Side-chain changes in a minibinder for the UPF0225 protein BTA51_17910

The target is BTA51_17910 from Hahella sp. CCB-MM4: MTQTSNLLCPCGSGKNYQACCEIYHQGQAAPDPESLMRSRYTAFSGSMWQYLLDTWHSSTRPASLGNDDPVEWFKLEVHESSADSDKGKVSFSATFRQAGKWMQLRENSRFLHENGRWYYVDGDAEWVELDPGRNDPCPCGSGKKFKKCCG

The starting design is a 74-residue minibinder: QVVILQAPSDAPPEEVQRLKERLADEFGEVELEISERGGRRVYRFRIRLKRSAHQGAQFEIFRIIFRALLERDQ

The predicted pose of the binder on its target:
């Protein structure tokens, strides 16, 4: 996915895409597991499948990626991250919509640092259907009530 | 690696039990919990992947369960 440099990065860092995930999408190694995770979330939201495969550790990398089912990604929230020498962890939640259902992926992801680069390995994942009420904050993260936003 | 999916669904429990058995055959140990939230039945799958599970299995597991539980009324 190519994003204009004036738009906020989908990863939720508060920076424009150009100053955030685009740096890593263009080839610079992410400096830590959190930066890699944010760049991978942005890549998922933009269907950048080759970037995802290239940043996947070879021990766990799937043969191919791509998804016939349309998925709308809305929000990434990073809860914790750490690195100990060559091992890293990131805990996050990602909110998306598929087939009219609001979903949240919650994952504790594991990372390895090899040859100067961080790679995603795998994670313990939990998928939960959200069921927003009309007056609840919209799951998209706009700050509006669901009925006045995506409802 | 552990994969969890939790969702409310009107799918009959016996149908979901058959789904549990299919998932166990392909992916590993499967625990299924049935509960209720706001008068709606809620299914929670917890799958501990076997070592031989194919790479990317978590996405396939999500797709299978999502279609069975959440797209059945579509």
């Amino acid at each position: 996915m190519t994003q204009t440099s004036n738009l906020l990065c989908p990863c939720g860092s508060g920076k424009n895409y150009q100053a955030c995930c685009e740096i890593y999408h263009q080839g610079q190694a992410a400096p830590d597991p959190e930066s890699l995770m944010r760049s991978r979330y942005t890549a998922f939201s933009g269907s950048m499948w080759q970037y995802l495969l290239d940043t996947w550790h070879s021990s766990t990398r799937p043969a191919s990626l791509g998804n016939d089912d349309p998925v709308e990604w809305f929000k990434l929230e990073v809860h914790e991250s750490s690195a100990d020498s060559d091992k890293g962890k990131v805990s996050f939640s990602a909110t998306f919509r598929q087939a009219g259902k609001w979903m949240q992926l919650r994952e504790n992801s594991r990372f390895l640092h090899e040859n100067g680069r961080w790679y995603y390995v795998d994670g313990d994942a939990e998928w939960v259907e959200l069921d927003p009420g009309r007056n609840d904050p919209c799951p998209c993260g706009s700050g509006k009530k669901f009925k006045k936003c995506c409802g | 690696q552990v994969v969890i999916l939790q969702a409310p669904s009107d799918a009959p429990p016996e149908e979901v039990q058959r789904l549990k058995e299919r998932l166990a055959d392909e992916f590993g140990e499967v625990e299924l919990e049935i509960s209720e939230r706001g008068g709606r039945r809620v299914y929670r799958f917890r799958i501990r992947l076997k070592r031989s599970a194919h790479q990317g299995a978590q996405f396939e597991i999500f797709r299978i369960i999502f279609r069975a539980l959440l797209e059945r009324d579509q």

The binder's first strand pairs with the target strand running from G123 to E129. Its second helix lies against target residues including W56, F96, M103 and W127, while its arginines meet the target's acidic D69, E126 and D131. Nothing here is measured: structures and binding outcomes alike are computed. Each design is made from, and compared with, the best so far, called the template.

F66, in the binder's second helix, rests against target Q98, A99, K101 and M103. What does the larger ring of F66W do?

Result: The design ranks far worse, and its position on the target becomes uncertain. The space that holds phenylalanine may be too tight for tryptophan.

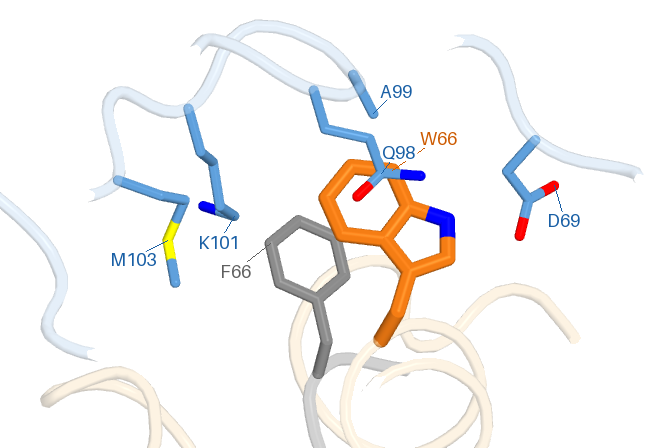
F66W near target D69, Q98, A99, K101 and M103, with the old side chain gray, the new one orange and target residues blue. In every panel, a dashed line is a polar contact in that particular model; the description keeps to bonds found in a majority of the models.

V2, in the binder's first strand, hydrogen-bonds through its backbone to target D124 and A125. How does V2W fare?

Result: It is predicted to bind worse. The backbone bonds persist and the ring gains no partner, so the contacts leave the drop unexplained. Valine's preference for strands may matter.

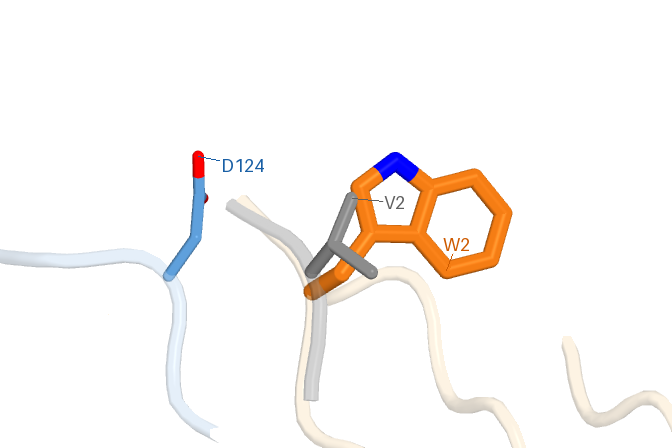
V2W beside target D124.

Farther along that strand, Q6 pairs its backbone with target W127 and E129. What happens when Q6E turns its amide into an acid?

Result: The design ranks better and becomes the template. E6 keeps the pairing with W127 and leans on target V128, though the E129 bond goes and binder L70 leaves target K101. The new packing may contribute, but nothing shows a role for the charge.

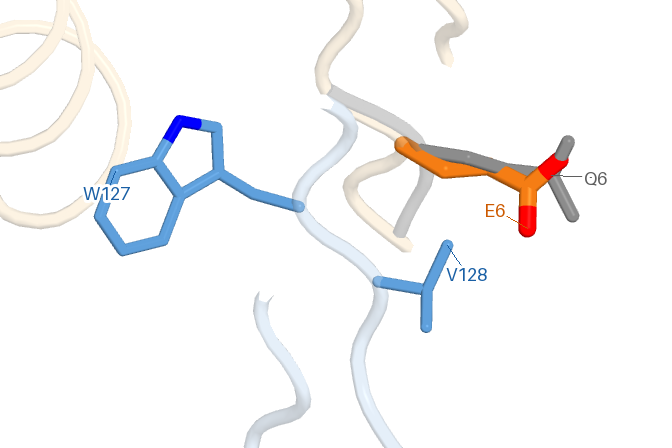
Q6E with target W127 and V128.

Q58, in the binder's second helix, hydrogen-bonds to target Y120 in this template. Does Q58Y suit the spot?

Result: The change is predicted to diminish binding sharply, and no reliable bound arrangement emerges. A rigid ring probably cannot fit where the slender, flexible glutamine does.

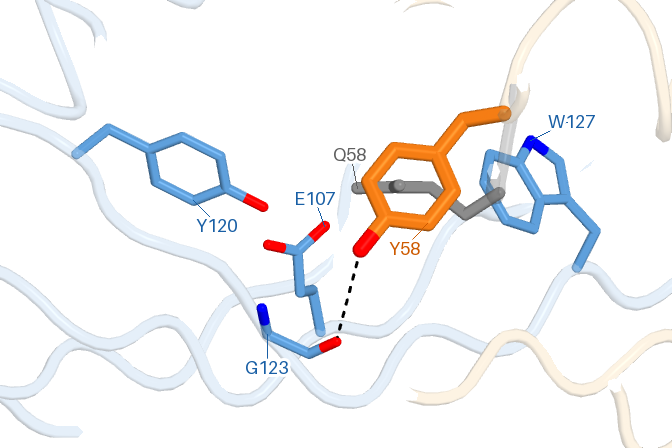
Q58Y among target E107, Y120, G123 and W127.

L5, in the binder's first strand, lies against target W127. What comes of L5R?

Result: It ranks far worse, and the binder cannot be placed with confidence. Arginine can stack on tryptophan, but here it likely brings a charge into a sheltered, nonpolar space.

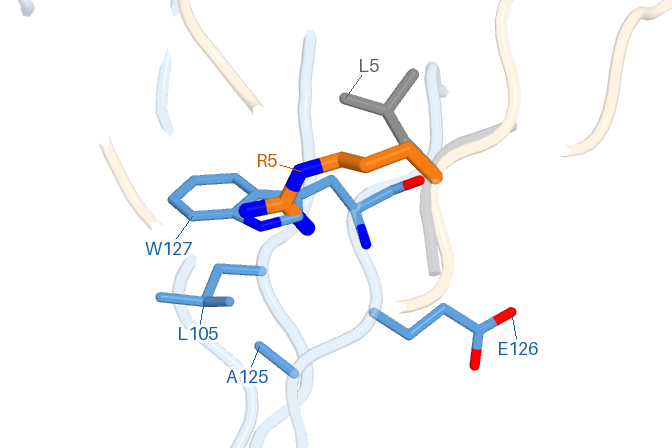
L5R, laid onto the template's pose, near target L105, A125, E126 and W127.

R63, in the binder's second helix, forms a salt bridge with target D69 and a hydrogen bond to the backbone of target G66. How does the neutral R63Q compare?

Result: The change is expected to hurt. Q63 bonds to target Q98 instead, binder Q58 trades target Y120 for E107 and W127, and binder F59 leaves target W56. Either the lost salt bridge or this rearrangement could be responsible.

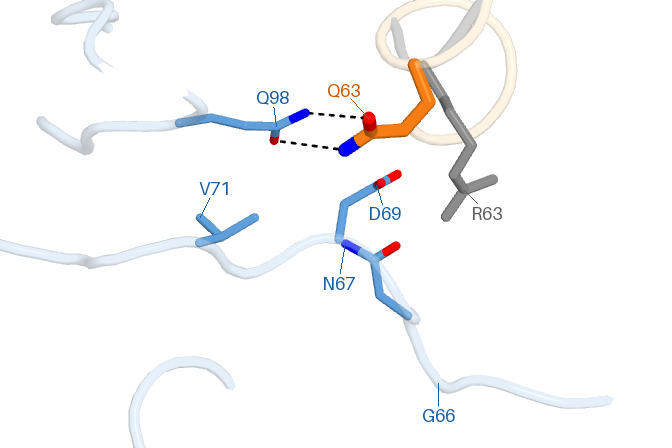
R63Q with target G66, N67, D69, V71 and Q98.

P8, late in the binder's first strand, touches target E129. What follows from P8N?

Result: It is predicted to boost binding and joins the template. The N8 backbone bonds to E129, binder E6 regains its pairing there, and binder L70 returns to target K101. Proline has no backbone amide hydrogen, so replacing it plausibly lets the strands pair farther.

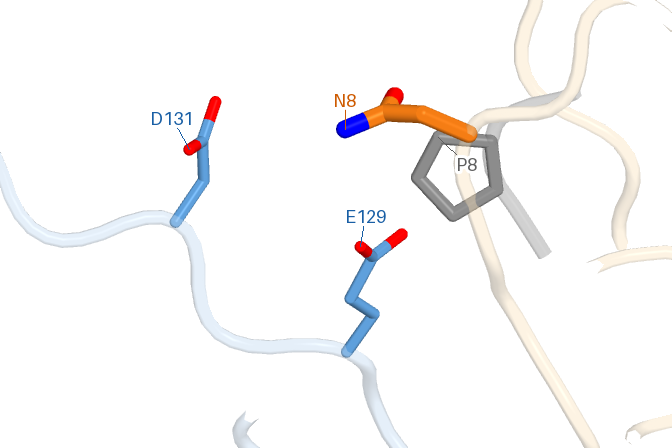
P8N beside target E129 and D131.

Binder N8 now holds target E129 through its backbone, while R67, in the second helix, makes a salt bridge with target D69. What does N8K/R67Y bring?

Result: The design ranks worse. K8 keeps the backbone bond and adds a salt bridge to target D131, and Y67 hydrogen-bonds to target D69 and Q98, but binder L70 loses target K101. New polar contacts need not mean a net gain, and neither change can be blamed alone.

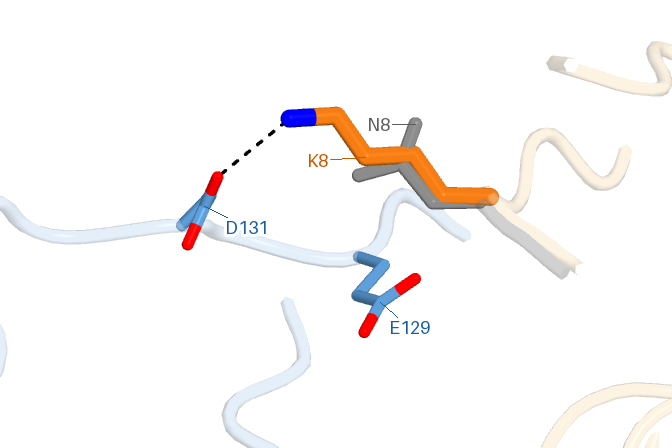
N8K with target E129 and D131.

In the binder's second helix, F59 sits against target F44 and W56, and R63 now only grazes target D68. Does F59H/R63L alter the ranking?

Result: It ranks about the same, and the template stays. Both new side chains make only glancing contact, around target D68. Binder N8 gains a bond to target D131 and binder Q58 meets target A125, perhaps offsetting the lost aromatic packing.

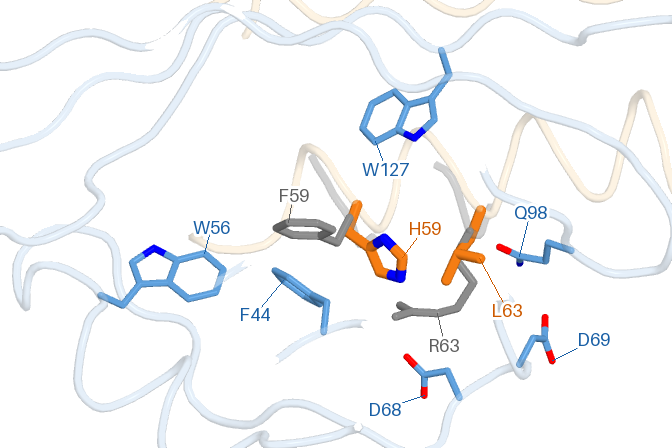
F59H/R63L among target F44, W56, D68, D69, Q98 and W127.

R40, in the binder's third strand, pairs its charge with target D131, and L70, in the second helix, contacts target K101. How does R40I/L70A do?

Result: The pair is predicted to be harmful. I40 has no lasting partner, while A70 still reaches K101 and binder N8 settles against target E129. The missing salt bridge is a plausible cost, though the smaller side chain at 70 could also count.

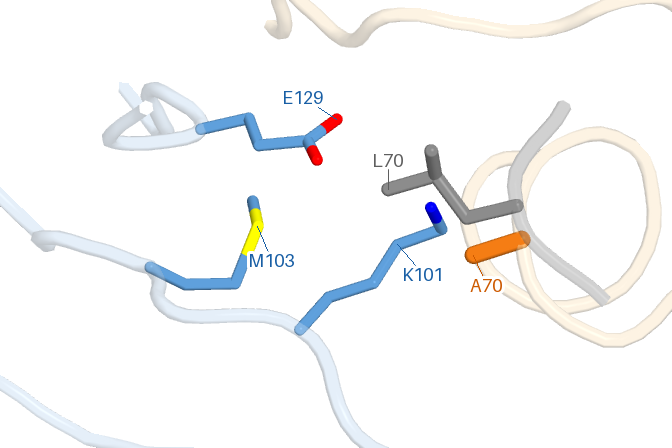
L70A near target K101, M103 and E129.

Binder Q1 lies on target G123 and bonds to its backbone, and binder N8 bonds to target E129. What if Q1Y/N8K alters both ends of the strand?

Result: Binding is predicted to diminish. K8 again forms a salt bridge with target D131, but Y1 merely brushes target R110 and D122 through D124. Losing the G123 bond may loosen the strand, although the two changes are not separated.

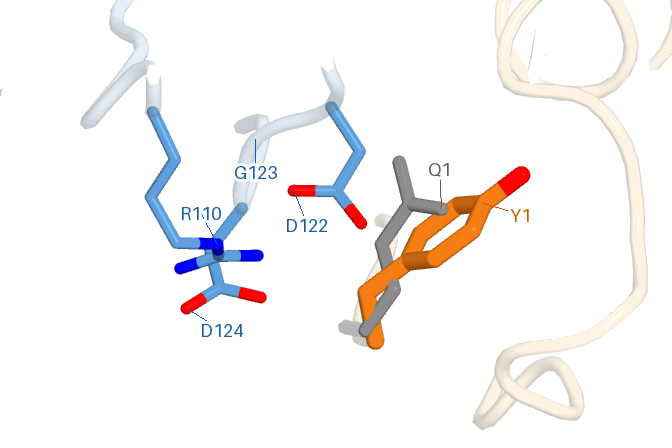
Q1Y with target R110, D122, G123 and D124.

On the same strand, binder L5 covers target W127 and N8 has its backbone bond to target E129. Where does L5M/N8F land?

Result: It ranks better, and both changes enter the template. M5 stays on W127, while F8 keeps the backbone bond and lays its ring against target E129 and D131. Even acidic residues offer carbon atoms to pack against, which may explain the gain, but flexible methionine could also fit better.

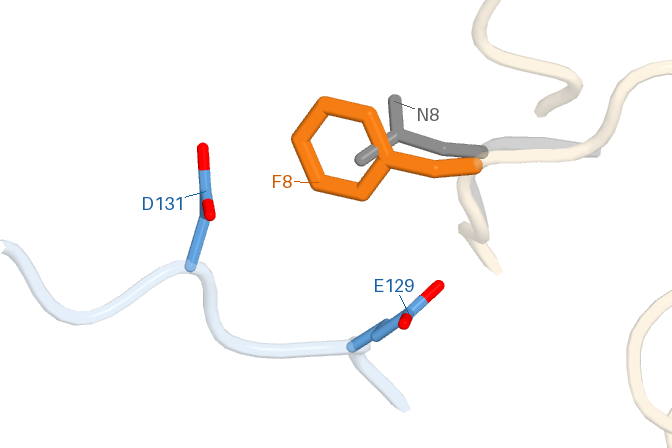
N8F beside target E129 and D131.

Q55, in a binder loop, bonds to the backbone of target S59 and rests on target T60 and R61. What is the effect of Q55H?

Result: The change is predicted to be harmless, with no gain to carry forward. H55 bonds to the backbones of T60 and R61 and extends its packing to target P62, apparently an even exchange.

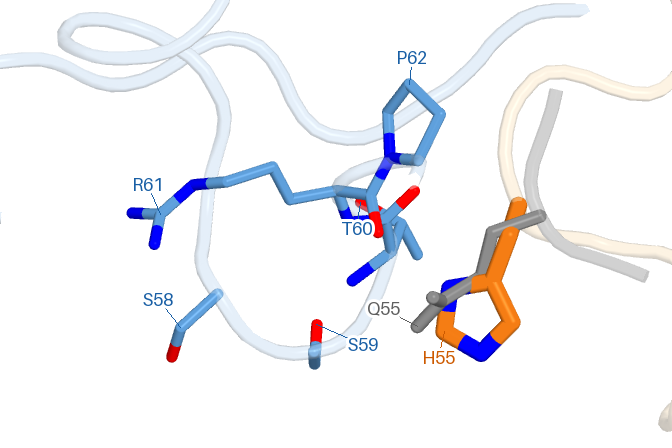
Q55H along target S58, S59, T60, R61 and P62.

Binder I4 pairs its backbone with target A125 and W127 and touches target E126, whereas G38, in a binder loop, has no regular partner. What does I4V/G38R do?

Result: The ranking hardly moves, so the template stands. V4, also a branched strand former, preserves the contacts of isoleucine. R38 adds a salt bridge and hydrogen bond to target D131, which may be too exposed to water to add much.

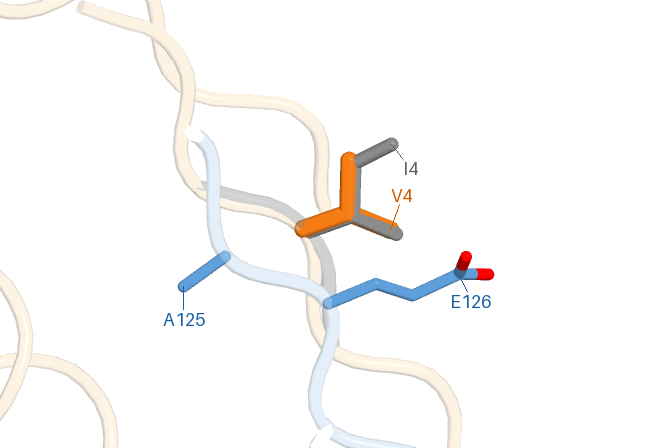
I4V with target A125 and E126.

In the current template, binder F59 nestles among target F44, W56 and W127. Does it matter if F59L removes the ring?

Result: The design is predicted to bind about as well and is not adopted. L59 retains only W127, and binder Q1 picks up target D122. As with the earlier histidine design, contact with F44 and W56 seems dispensable.

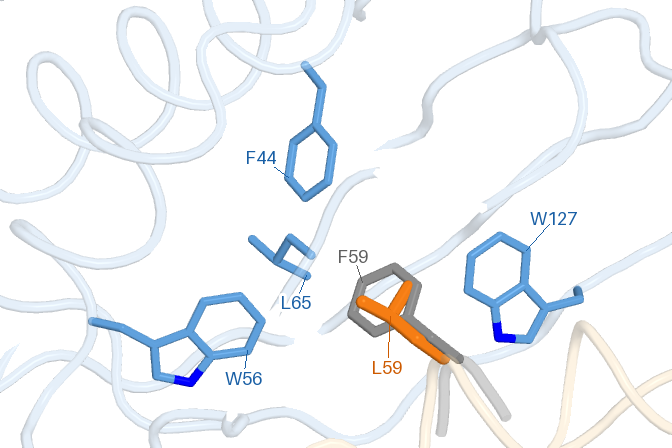
F59L among target F44, W56, L65 and W127.

Binder M5 lies against target W127. How does the short, acidic side chain of M5D compare?

Result: It is predicted to bind far worse. D5 still touches W127, and some packing is even added elsewhere, so contacts alone do not explain the fall. Together with L5R, it suggests that burying either charge here is costly.

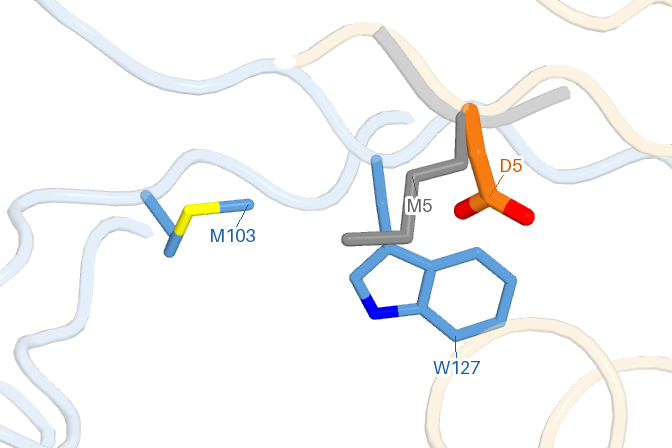
M5D near target M103 and W127.

Q17, in the binder's first helix, makes no consistent contact with the target. Does the added positive charge of Q17R register?

Result: The design ranks about level, leaving the template unchanged. R17 finds no partner either, and is probably too distant to matter.

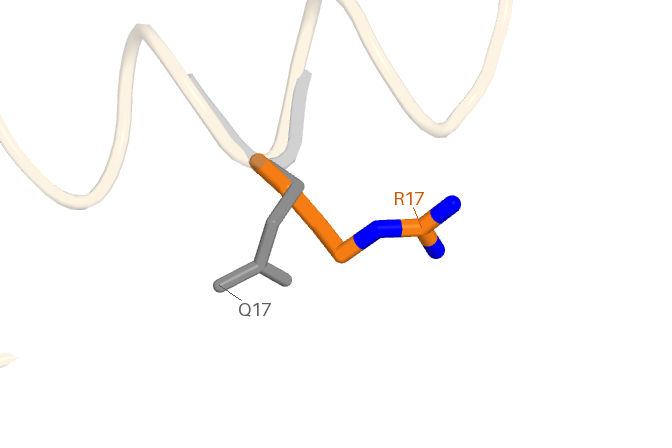
Q17R, with no target residue close enough to draw.

Binder F8 bonds to target E129 and lies against it and D131, while binder Q55 holds the target loop from S59 to R61. What happens with F8K/Q55L?

Result: The pair is expected to hurt badly. K8 forms a salt bridge with D131, but binder R40 loses its own, and binder positions 6 and 8 lose their backbone bonds to E129. L55 still lies on the loop but cannot make the side-chain bond to S59. Weakening both regions at once may explain the size of the drop.

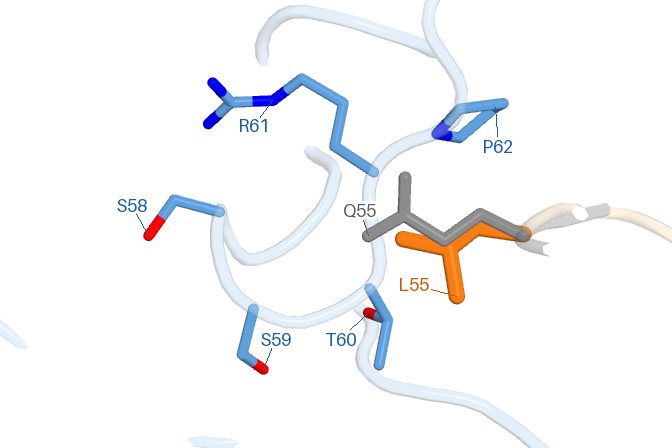
Q55L along target S58, S59, T60, R61 and P62.

R67, in the binder's second helix, has a salt bridge to target D69. How does the nonpolar R67I fare?

Result: It is predicted to be harmless but brings no improvement, and the template is kept. I67 makes no persistent contact, and binder Q58 gains a hydrogen bond to target W127. The salt bridge appears to be either minor or readily compensated.

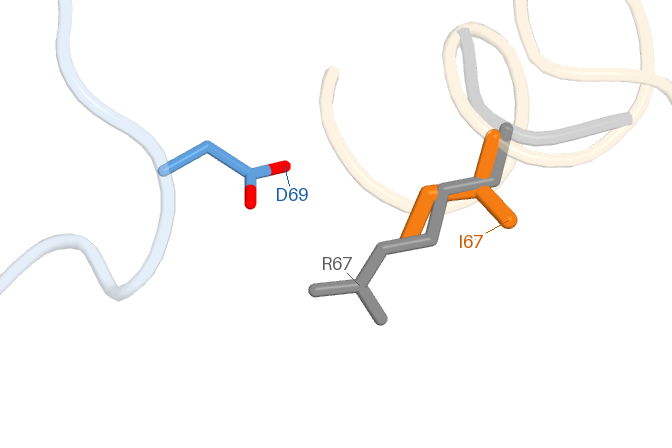
R67I beside target D69.

The best design overall carries L5M/Q6E/P8F, ranks far better than the start and has a confidently predicted interface: QVVIMEAFSDAPPEEVQRLKERLADEFGEVELEISERGGRRVYRFRIRLKRSAHQGAQFEIFRIIFRALLERDQ

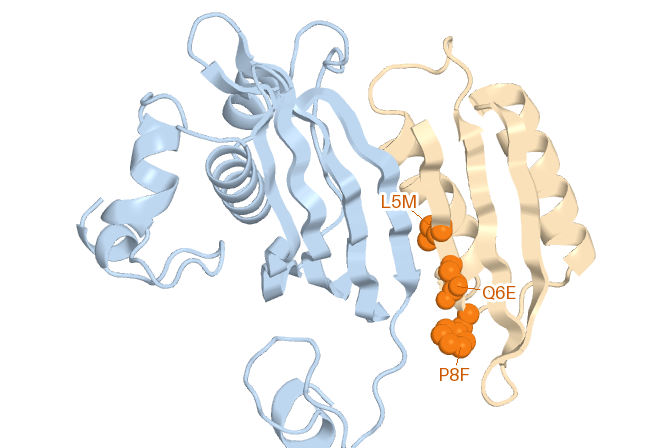
The whole final complex, with the target pale blue, the binder pale orange and side chains that differ from the start as orange spheres.

The predictions favor a binder strand paired along target G123 to E129. On that strand, they prefer valine to tryptophan at 2, an uncharged, nonpolar methionine or leucine at 5 against target W127, and glutamate over glutamine at 6. Position 8 does better with a backbone free to bond to target E129, and best as phenylalanine alongside M5.

In the binder's second helix, F62 and F66 cover the patch around target F96 and M103, though F62 is never varied. Around the edges, the favored designs keep a hydrogen-bonding glutamine or histidine at 55, glutamine at 1 and 58, and R40 facing target D131. Binder positions 17, 59 and 67 appear more forgiving.

The predictions argue against a charge at binder position 5, tryptophan at 66, tyrosine at 58 and glutamine at 63. Lysine at 8 also warrants caution: it is never tried alone, but every design containing it ranks worse despite its salt bridge to target D131.